Mutations in an antibody Fv against a Roseivirga pacifica phage tail protein

The target is a phage tail protein from Roseivirga pacifica: MEGTIGEMKVFAGSYAPKNWMICNGEYLKIEDNMALFSVIGTTYGGDGMRTFALPDMRGRTVIGAGRGPGLSDRKAGEKLGVESDWDNTGRAEAFNKEPIQVNVTTESNKMQPSLVANWIICVKGIYPVRDY

The starting Fv, numbered sequentially along each of its heavy and light chains: VH: EVQLQESGPSLVKPSQTLSLTCSVTGDSITADSWSWIRKFPGNKLEYMGYISYKGDTYYHPSLKSRISITRDTSKNQHYLQLSSVTTEDTATYYCANIVQGYWGEGTLVTVSA VL: DIVLTQSPATLSVTPGDSVSLSCRASQSVHKLLHWYQQKSHESPRLLIKYANMRHSGIPSRFSGSGSGTDFTLSINSVETEDFGMYFCQQLGTKPYTFGGGTKLEIK

Predicted complex (target, then binder):
């Protein structure tokens, strides 16, 4: 499957096609992947001298980088959000004469209904170029 | 702190084999690939070849019949051999890790009768 | 082999000037280009890697730009220690060739 180096896409297969890798945060040696490194750098991790990391998309969705109108500035490689959080769901409980507050702490799942598939990234292929 | 040091004879006669050693301290030579580069009189730099972290080699096509790059992982050293030298091989020879930007001090080798 | 043509061959400037050095490749090397400084009797010092990434410990007055075939090293406000030779090296296609160099000298 031909792609552009650094291109990411969703793939329904259980393993990445030739020249693509699963976006699982794997560290790669720069000297073996100089073209990919020149595209993504250490945006997703690594020391930038010997190693760099692929994006880790496991359990994550994607949002655009930059500052949208009325939105926060988002930088590539940022990790945001939580899968679950603790809520206070306590309610007043009437007792004989006066209500009392009973605090109950519960874990709450914060995920929207979702379907899991693999994210893959092109590690060998067409080099992305800019028009002048 | 990674350091590279070239060593070997500074004078070699034509038709002989030039042999140089690069000693590496501060890192294992099996962690990276290591290059040999030479600088001719007149400031021309030529990439000669490398030995990879796996031990595979690459040689510049113009040198392929005369060059050998090897290593001894127990001594943390790699070696350049250049056979059948002529006066045109007179240069300062460097060992380097071009990905990380480490260079040795260089050693001048003169080929003269 | 990919030929890298550096221009100008010599650049004479006064400390405090800002300068740009050119490196042109005979075919695309994408962003796989390094810039080095070499002073007399010293080994090359990596300044910029992958066209625009400043190497660790390099002052911010050095910057690189370009991709494909046309590359520029910029030095903002040249200091006296910056005089010497500057080389580009491409890592896009083996052998990893070097340019002929630009000499930066005091006017």

All structures, and all gains, losses and neutral effects on binding, are computed rather than measured.

1. Predicted affinity following heavy Asp27Thr and heavy Tyr53Leu turns out far lower than that of the starting design, which remains the current lead. Heavy Asp27 forms a salt bridge with target Arg50, while heavy Tyr53 lies against target Lys29, Glu31 and Asp32 and hydrogen-bonds to the last. Threonine lacks the charge and leucine the hydroxyl, so either could be responsible. The candidate cannot be placed reliably on the target.

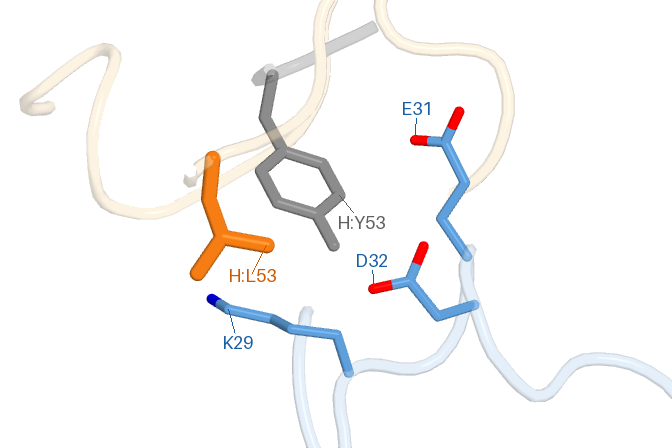
Heavy Tyr53Leu beside target Lys29, Glu31 and Asp32, with the old side chain gray, the new one orange and target residues blue. Each close-up shows one of several predicted models, with close polar atoms joined by dashes; some don't hold up in repeat predictions, and the text doesn't count them.

2. The binder with light Tyr50Gln is predicted to fall far short of the current lead. The tyrosine rests on target Met34, Phe37 and Ser38, a largely nonpolar helical patch. With glutamine, no dependable binding mode emerges, which suggests that a flexible amide cannot replace the broad ring.

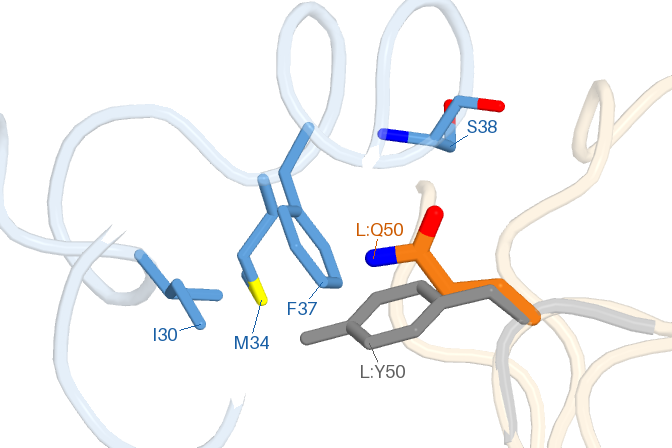
Light Tyr50Gln with target Ile30, Met34, Phe37 and Ser38.

3. This candidate carries heavy Asp32Tyr and is expected to bind much more weakly than the current lead. The aspartate sits near the like charge of target Glu31, but also packs against target Arg50 and forms a salt bridge with it. Tyrosine leaves the docking uncertain, so the ion pair probably matters more than any relief from repulsion.

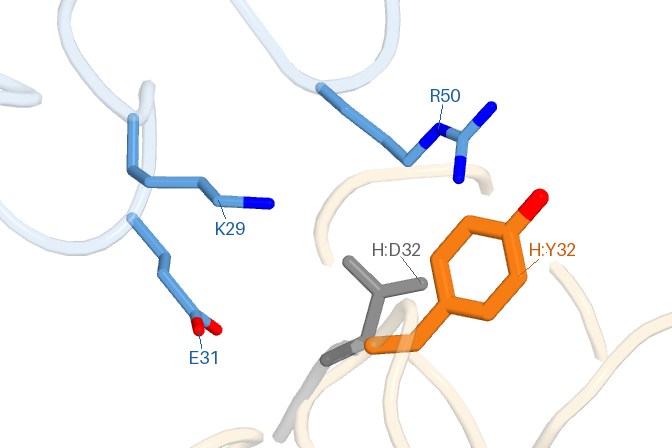
Heavy Asp32Tyr with target Lys29, Glu31 and Arg50.

4. Together, heavy Gln100Phe and light His30Tyr leave predicted affinity about the same, and neither is kept. Heavy Gln100 touches target Met49, whereas phenylalanine finds no lasting partner. At light position 30, either ring meets target Tyr127. Backbone hydrogen bonds from heavy Ala31 to target Lys29 and from heavy Ser33 to target Glu31 disappear, as does the contact of heavy Val99 with target Ile30. The contacts do not explain why these losses cost so little.

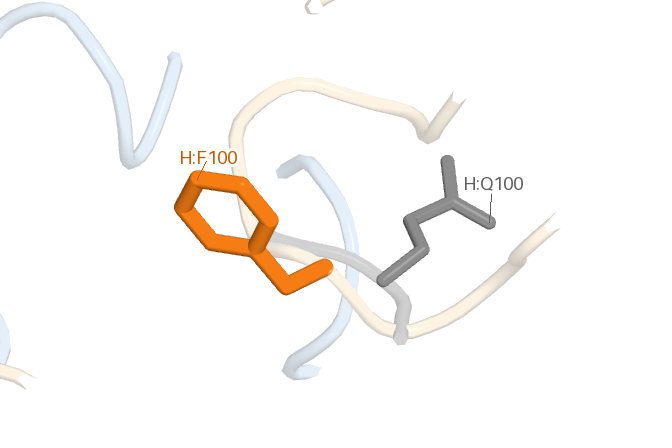
Close-up of heavy Gln100Phe.

5. Heavy Gln100Leu with light His30Asn gives a better predicted binder, which becomes the current lead. Leucine keeps the contact with target Met49 and adds target Arg50, while asparagine takes over the contact with target Tyr127. Heavy Val99 loses touch with target Ile30. An aliphatic side chain plausibly suits the methionine and the arginine's hydrocarbon stem, but neither mutation can be credited alone.

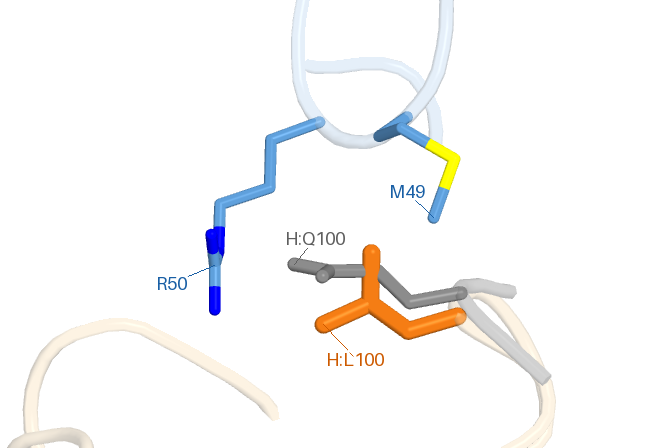
Heavy Gln100Leu with target Met49 and Arg50.

6. Owing to light Leu32Phe, the modelled complex weakens sharply, and the current lead stands. Leucine fits against target Met34 and Ala35, whereas the phenylalanine candidate has no well-defined position on the target. The larger, rigid ring may be too bulky for the space beside this helix.

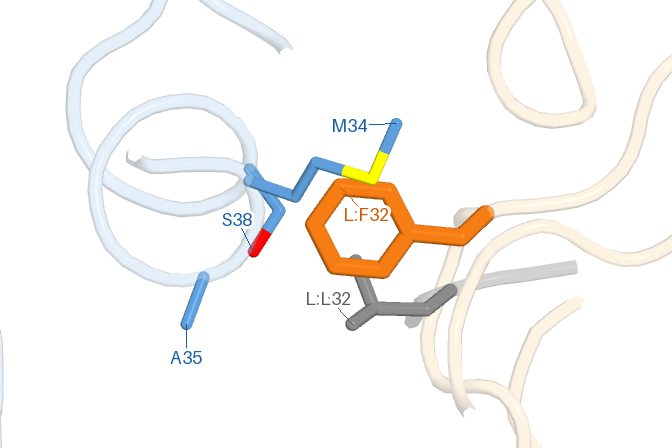
Light Leu32Phe with target Met34, Ala35 and Ser38.

7. Computed affinity following heavy Ala31Leu is essentially unchanged, so the current lead keeps alanine. Both residues make a backbone hydrogen bond to target Lys29. Such a bond need not depend on the side chain, and the extra carbons gain no contact, which probably explains the tolerance.

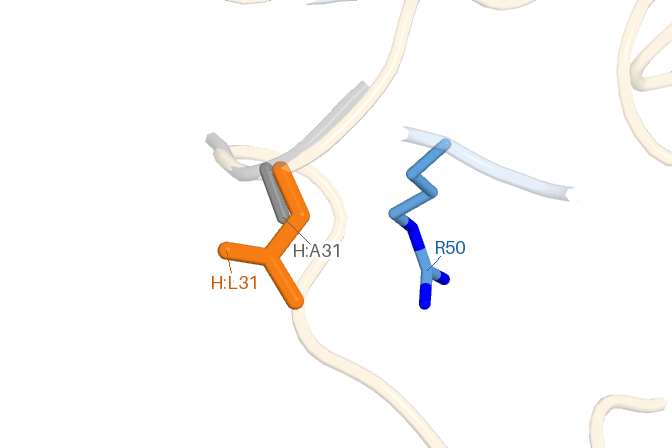
Heavy Ala31Leu with target Arg50.

8. The binder with light His55Asn roughly matches the current lead in predicted binding and is not carried forward. Histidine touches target Met49, while the shorter asparagine makes no persistent contact. That interaction seems dispensable, perhaps because heavy Leu100 also covers the methionine.

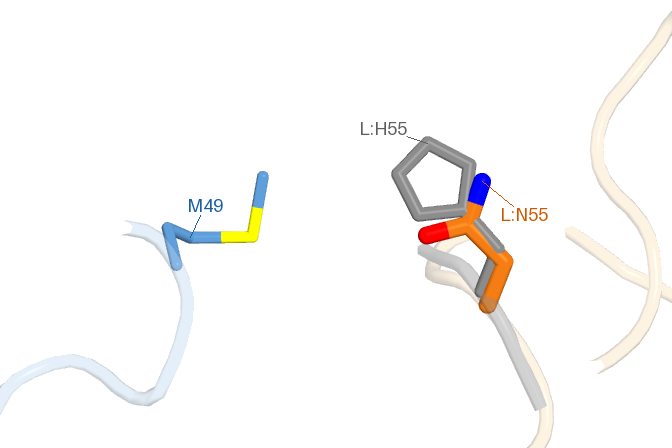
Light His55Asn with target Met49.

9. This candidate carries heavy Ser33His and heavy Tyr53Trp, which together put its predicted binding far below the current lead's. Histidine preserves both of serine's hydrogen bonds to target Glu31 and adds packing there. Tryptophan retains only target Lys29, giving up tyrosine's contacts with target Glu31 and Asp32, including the hydrogen bond. Light Lys49 also loses its bond to the backbone of target Gly48, and light His55 its contact with target Met49. The added bulk may disturb the fit of both chains.

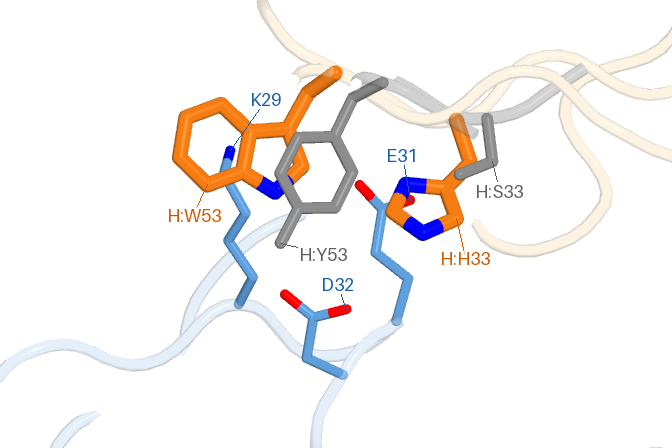
Heavy Tyr53Trp and Ser33His with target Lys29, Glu31 and Asp32.

10. The heavy Asp32Phe and light Tyr96Asp mutations severely compromise predicted affinity and are set aside. The first removes a salt bridge to target Arg50, and the second puts a charge where tyrosine only grazes target Met34. No reliable complex is obtained. The result agrees with candidate 3 on the value of heavy Asp32, although the light mutation may contribute.

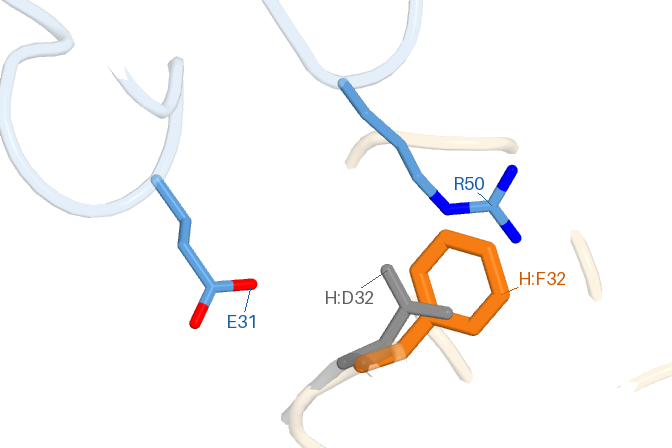
Heavy Asp32Phe with target Glu31 and Arg50.

11. Heavy Tyr53Lys with light Leu91Val makes a much worse predicted binder than the current lead. Lysine could in principle pair with target Glu31 or Asp32, but it lacks the ring that covers them and may repel target Lys29. Valine shortens a side chain that reaches target Met34. With the candidate's placement unresolved, these explanations remain tentative.

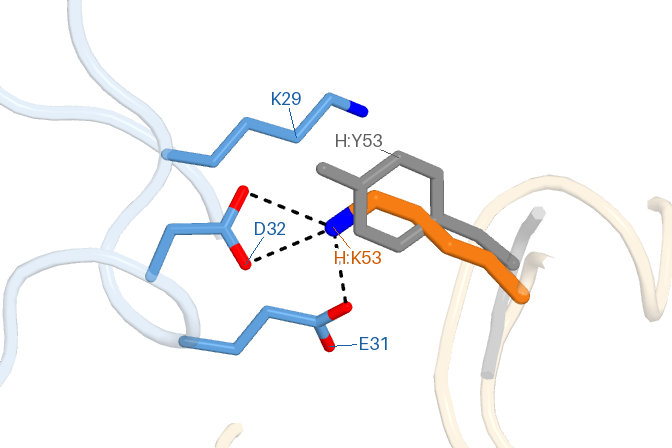
Heavy Tyr53Lys with target Lys29, Glu31 and Asp32.

12. With heavy Asp27Arg and light Tyr50Asp, the complex is expected to weaken greatly, and neither is retained. Arginine reverses the charge that pairs with target Arg50, and aspartate replaces the ring on target Met34, Phe37 and Ser38. The new contacts cannot be established, but repulsion and the cost of burying a carboxylate are both plausible causes.

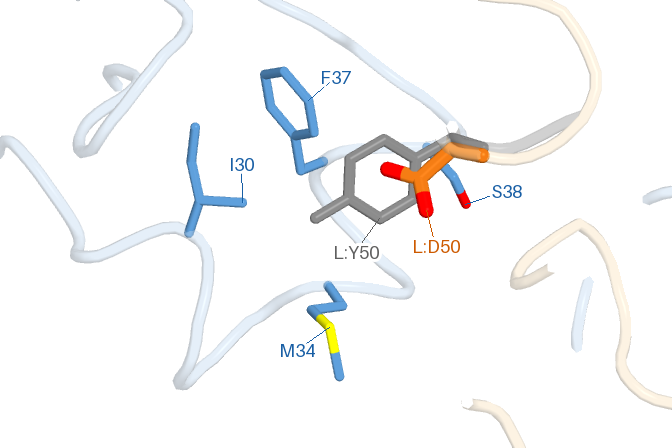
Light Tyr50Asp with target Ile30, Met34, Phe37 and Ser38.

13. Modelled affinity following heavy Val99Ile and light Tyr96Leu turns out far below that of the current lead. Isoleucine contacts target Glu31 as valine does, while leucine loses tyrosine's marginal contact with target Met34. These local differences are small, yet the binder shifts on the target. One or both positions may help set its orientation.

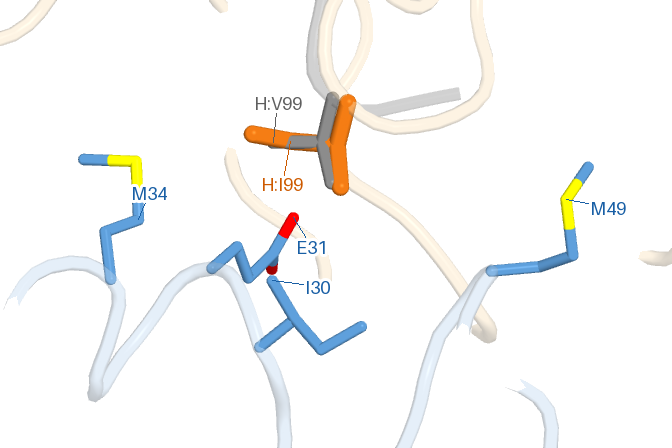
Heavy Val99Ile with target Ile30, Glu31, Met34 and Met49.

14. The binder with heavy Val99Arg is predicted to underperform the current lead by a wide margin. Valine lies against target Glu31, yet arginine, despite its complementary charge, yields no convincing bound arrangement. The site may have room only for a compact side chain, a reading also consistent with candidate 13.

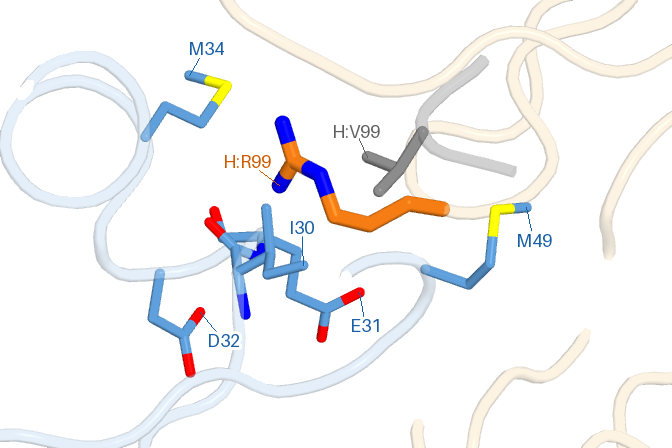
Heavy Val99Arg with target Ile30, Glu31, Asp32, Met34 and Met49.

15. This candidate carries heavy Ser33Val and light Tyr50Pro, and trails the current lead badly in computed binding. Valine has no hydroxyl to bond with target Glu31. Proline removes the aromatic surface facing target Met34, Phe37 and Ser38 and may distort its loop. The bound geometry is uncertain, and the two effects cannot be separated.

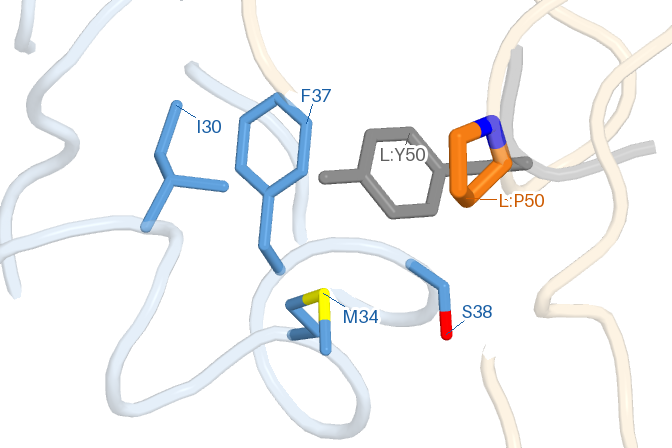
Light Tyr50Pro with target Ile30, Met34, Phe37 and Ser38.

16. The heavy Trp34Gln mutation boosts predicted affinity and joins the current lead. Neither residue makes a sustained contact with the target, so contacts do not explain the gain. An indirect effect on CDR-H1 is possible, since neighbouring heavy Asp32 and Ser33 engage target Arg50 and Glu31.

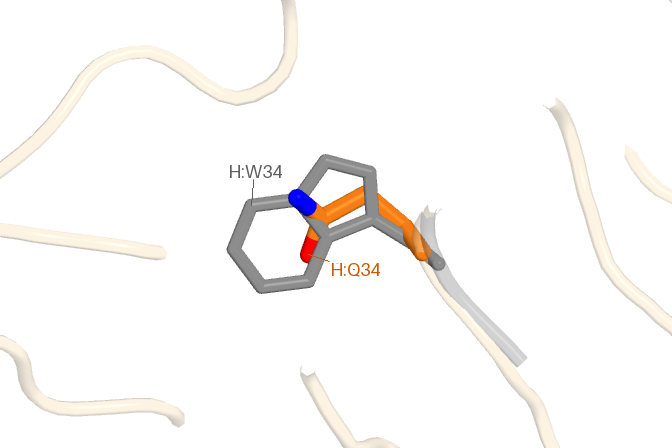
Close-up of heavy Trp34Gln.

17. Heavy Ser33Glu gives a far worse predicted binder than the current lead. The backbone hydrogen bond to target Glu31 survives, but serine's side-chain bond gives way to a close approach of two negative charges. The lost bond and the repulsion probably both contribute.

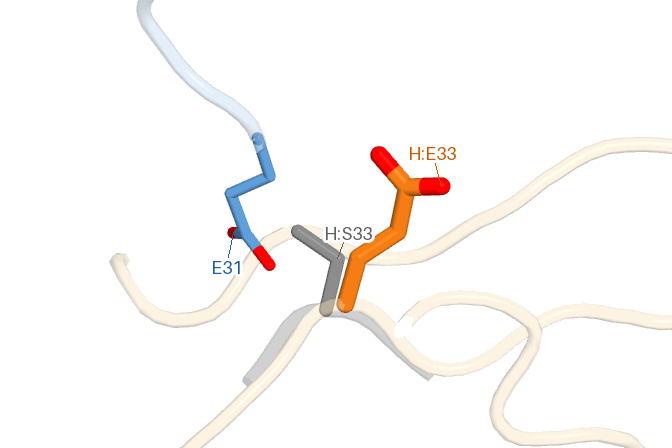
Heavy Ser33Glu with target Glu31.

The best design overall is candidate 16, carrying heavy Trp34Gln, heavy Gln100Leu and light His30Asn: VH: EVQLQESGPSLVKPSQTLSLTCSVTGDSITADSQSWIRKFPGNKLEYMGYISYKGDTYYHPSLKSRISITRDTSKNQHYLQLSSVTTEDTATYYCANIVLGYWGEGTLVTVSA VL: DIVLTQSPATLSVTPGDSVSLSCRASQSVNKLLHWYQQKSHESPRLLIKYANMRHSGIPSRFSGSGSGTDFTLSINSVETEDFGMYFCQQLGTKPYTFGGGTKLEIK

It is predicted to bind far better than the starting design, and its interface is modelled with moderate confidence.

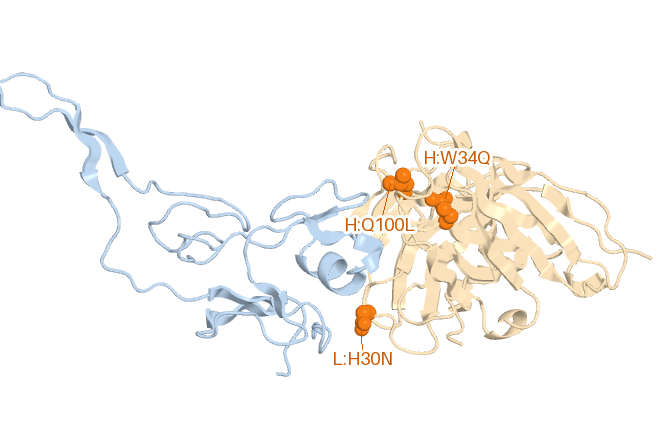
The whole final complex, with the target pale blue, the binder pale orange and side chains that differ from the start as orange spheres.

Against the target's charged residues, the predictions favor precise polar pairing from the heavy chain: aspartates at heavy 27 and 32 for target Arg50, a small hydrogen-bonding serine at heavy 33 for target Glu31, and tyrosine at heavy 53 for target Lys29, Glu31 and Asp32. The evidence for heavy 27 and 53 is less direct, since they change only in paired mutations. Compact valine is favored at heavy 99, as is glutamine at heavy 34, outside the contact surface.

Against the target's nonpolar surface, the predictions favor aromatic light Tyr50 over target Met34 and Phe37, with leucines at light 32 and, less certainly, light 91 beside that methionine. Heavy Leu100 on target Met49 and Arg50 and light Asn30 on target Tyr127 are favored as a pair. Heavy 31 and light 55 each tolerate the one mutation tried. The predictions argue against removing the acids near target Arg50, adding an acid beside target Glu31, giving up the ring at light 50, or enlarging light 32 or heavy 99.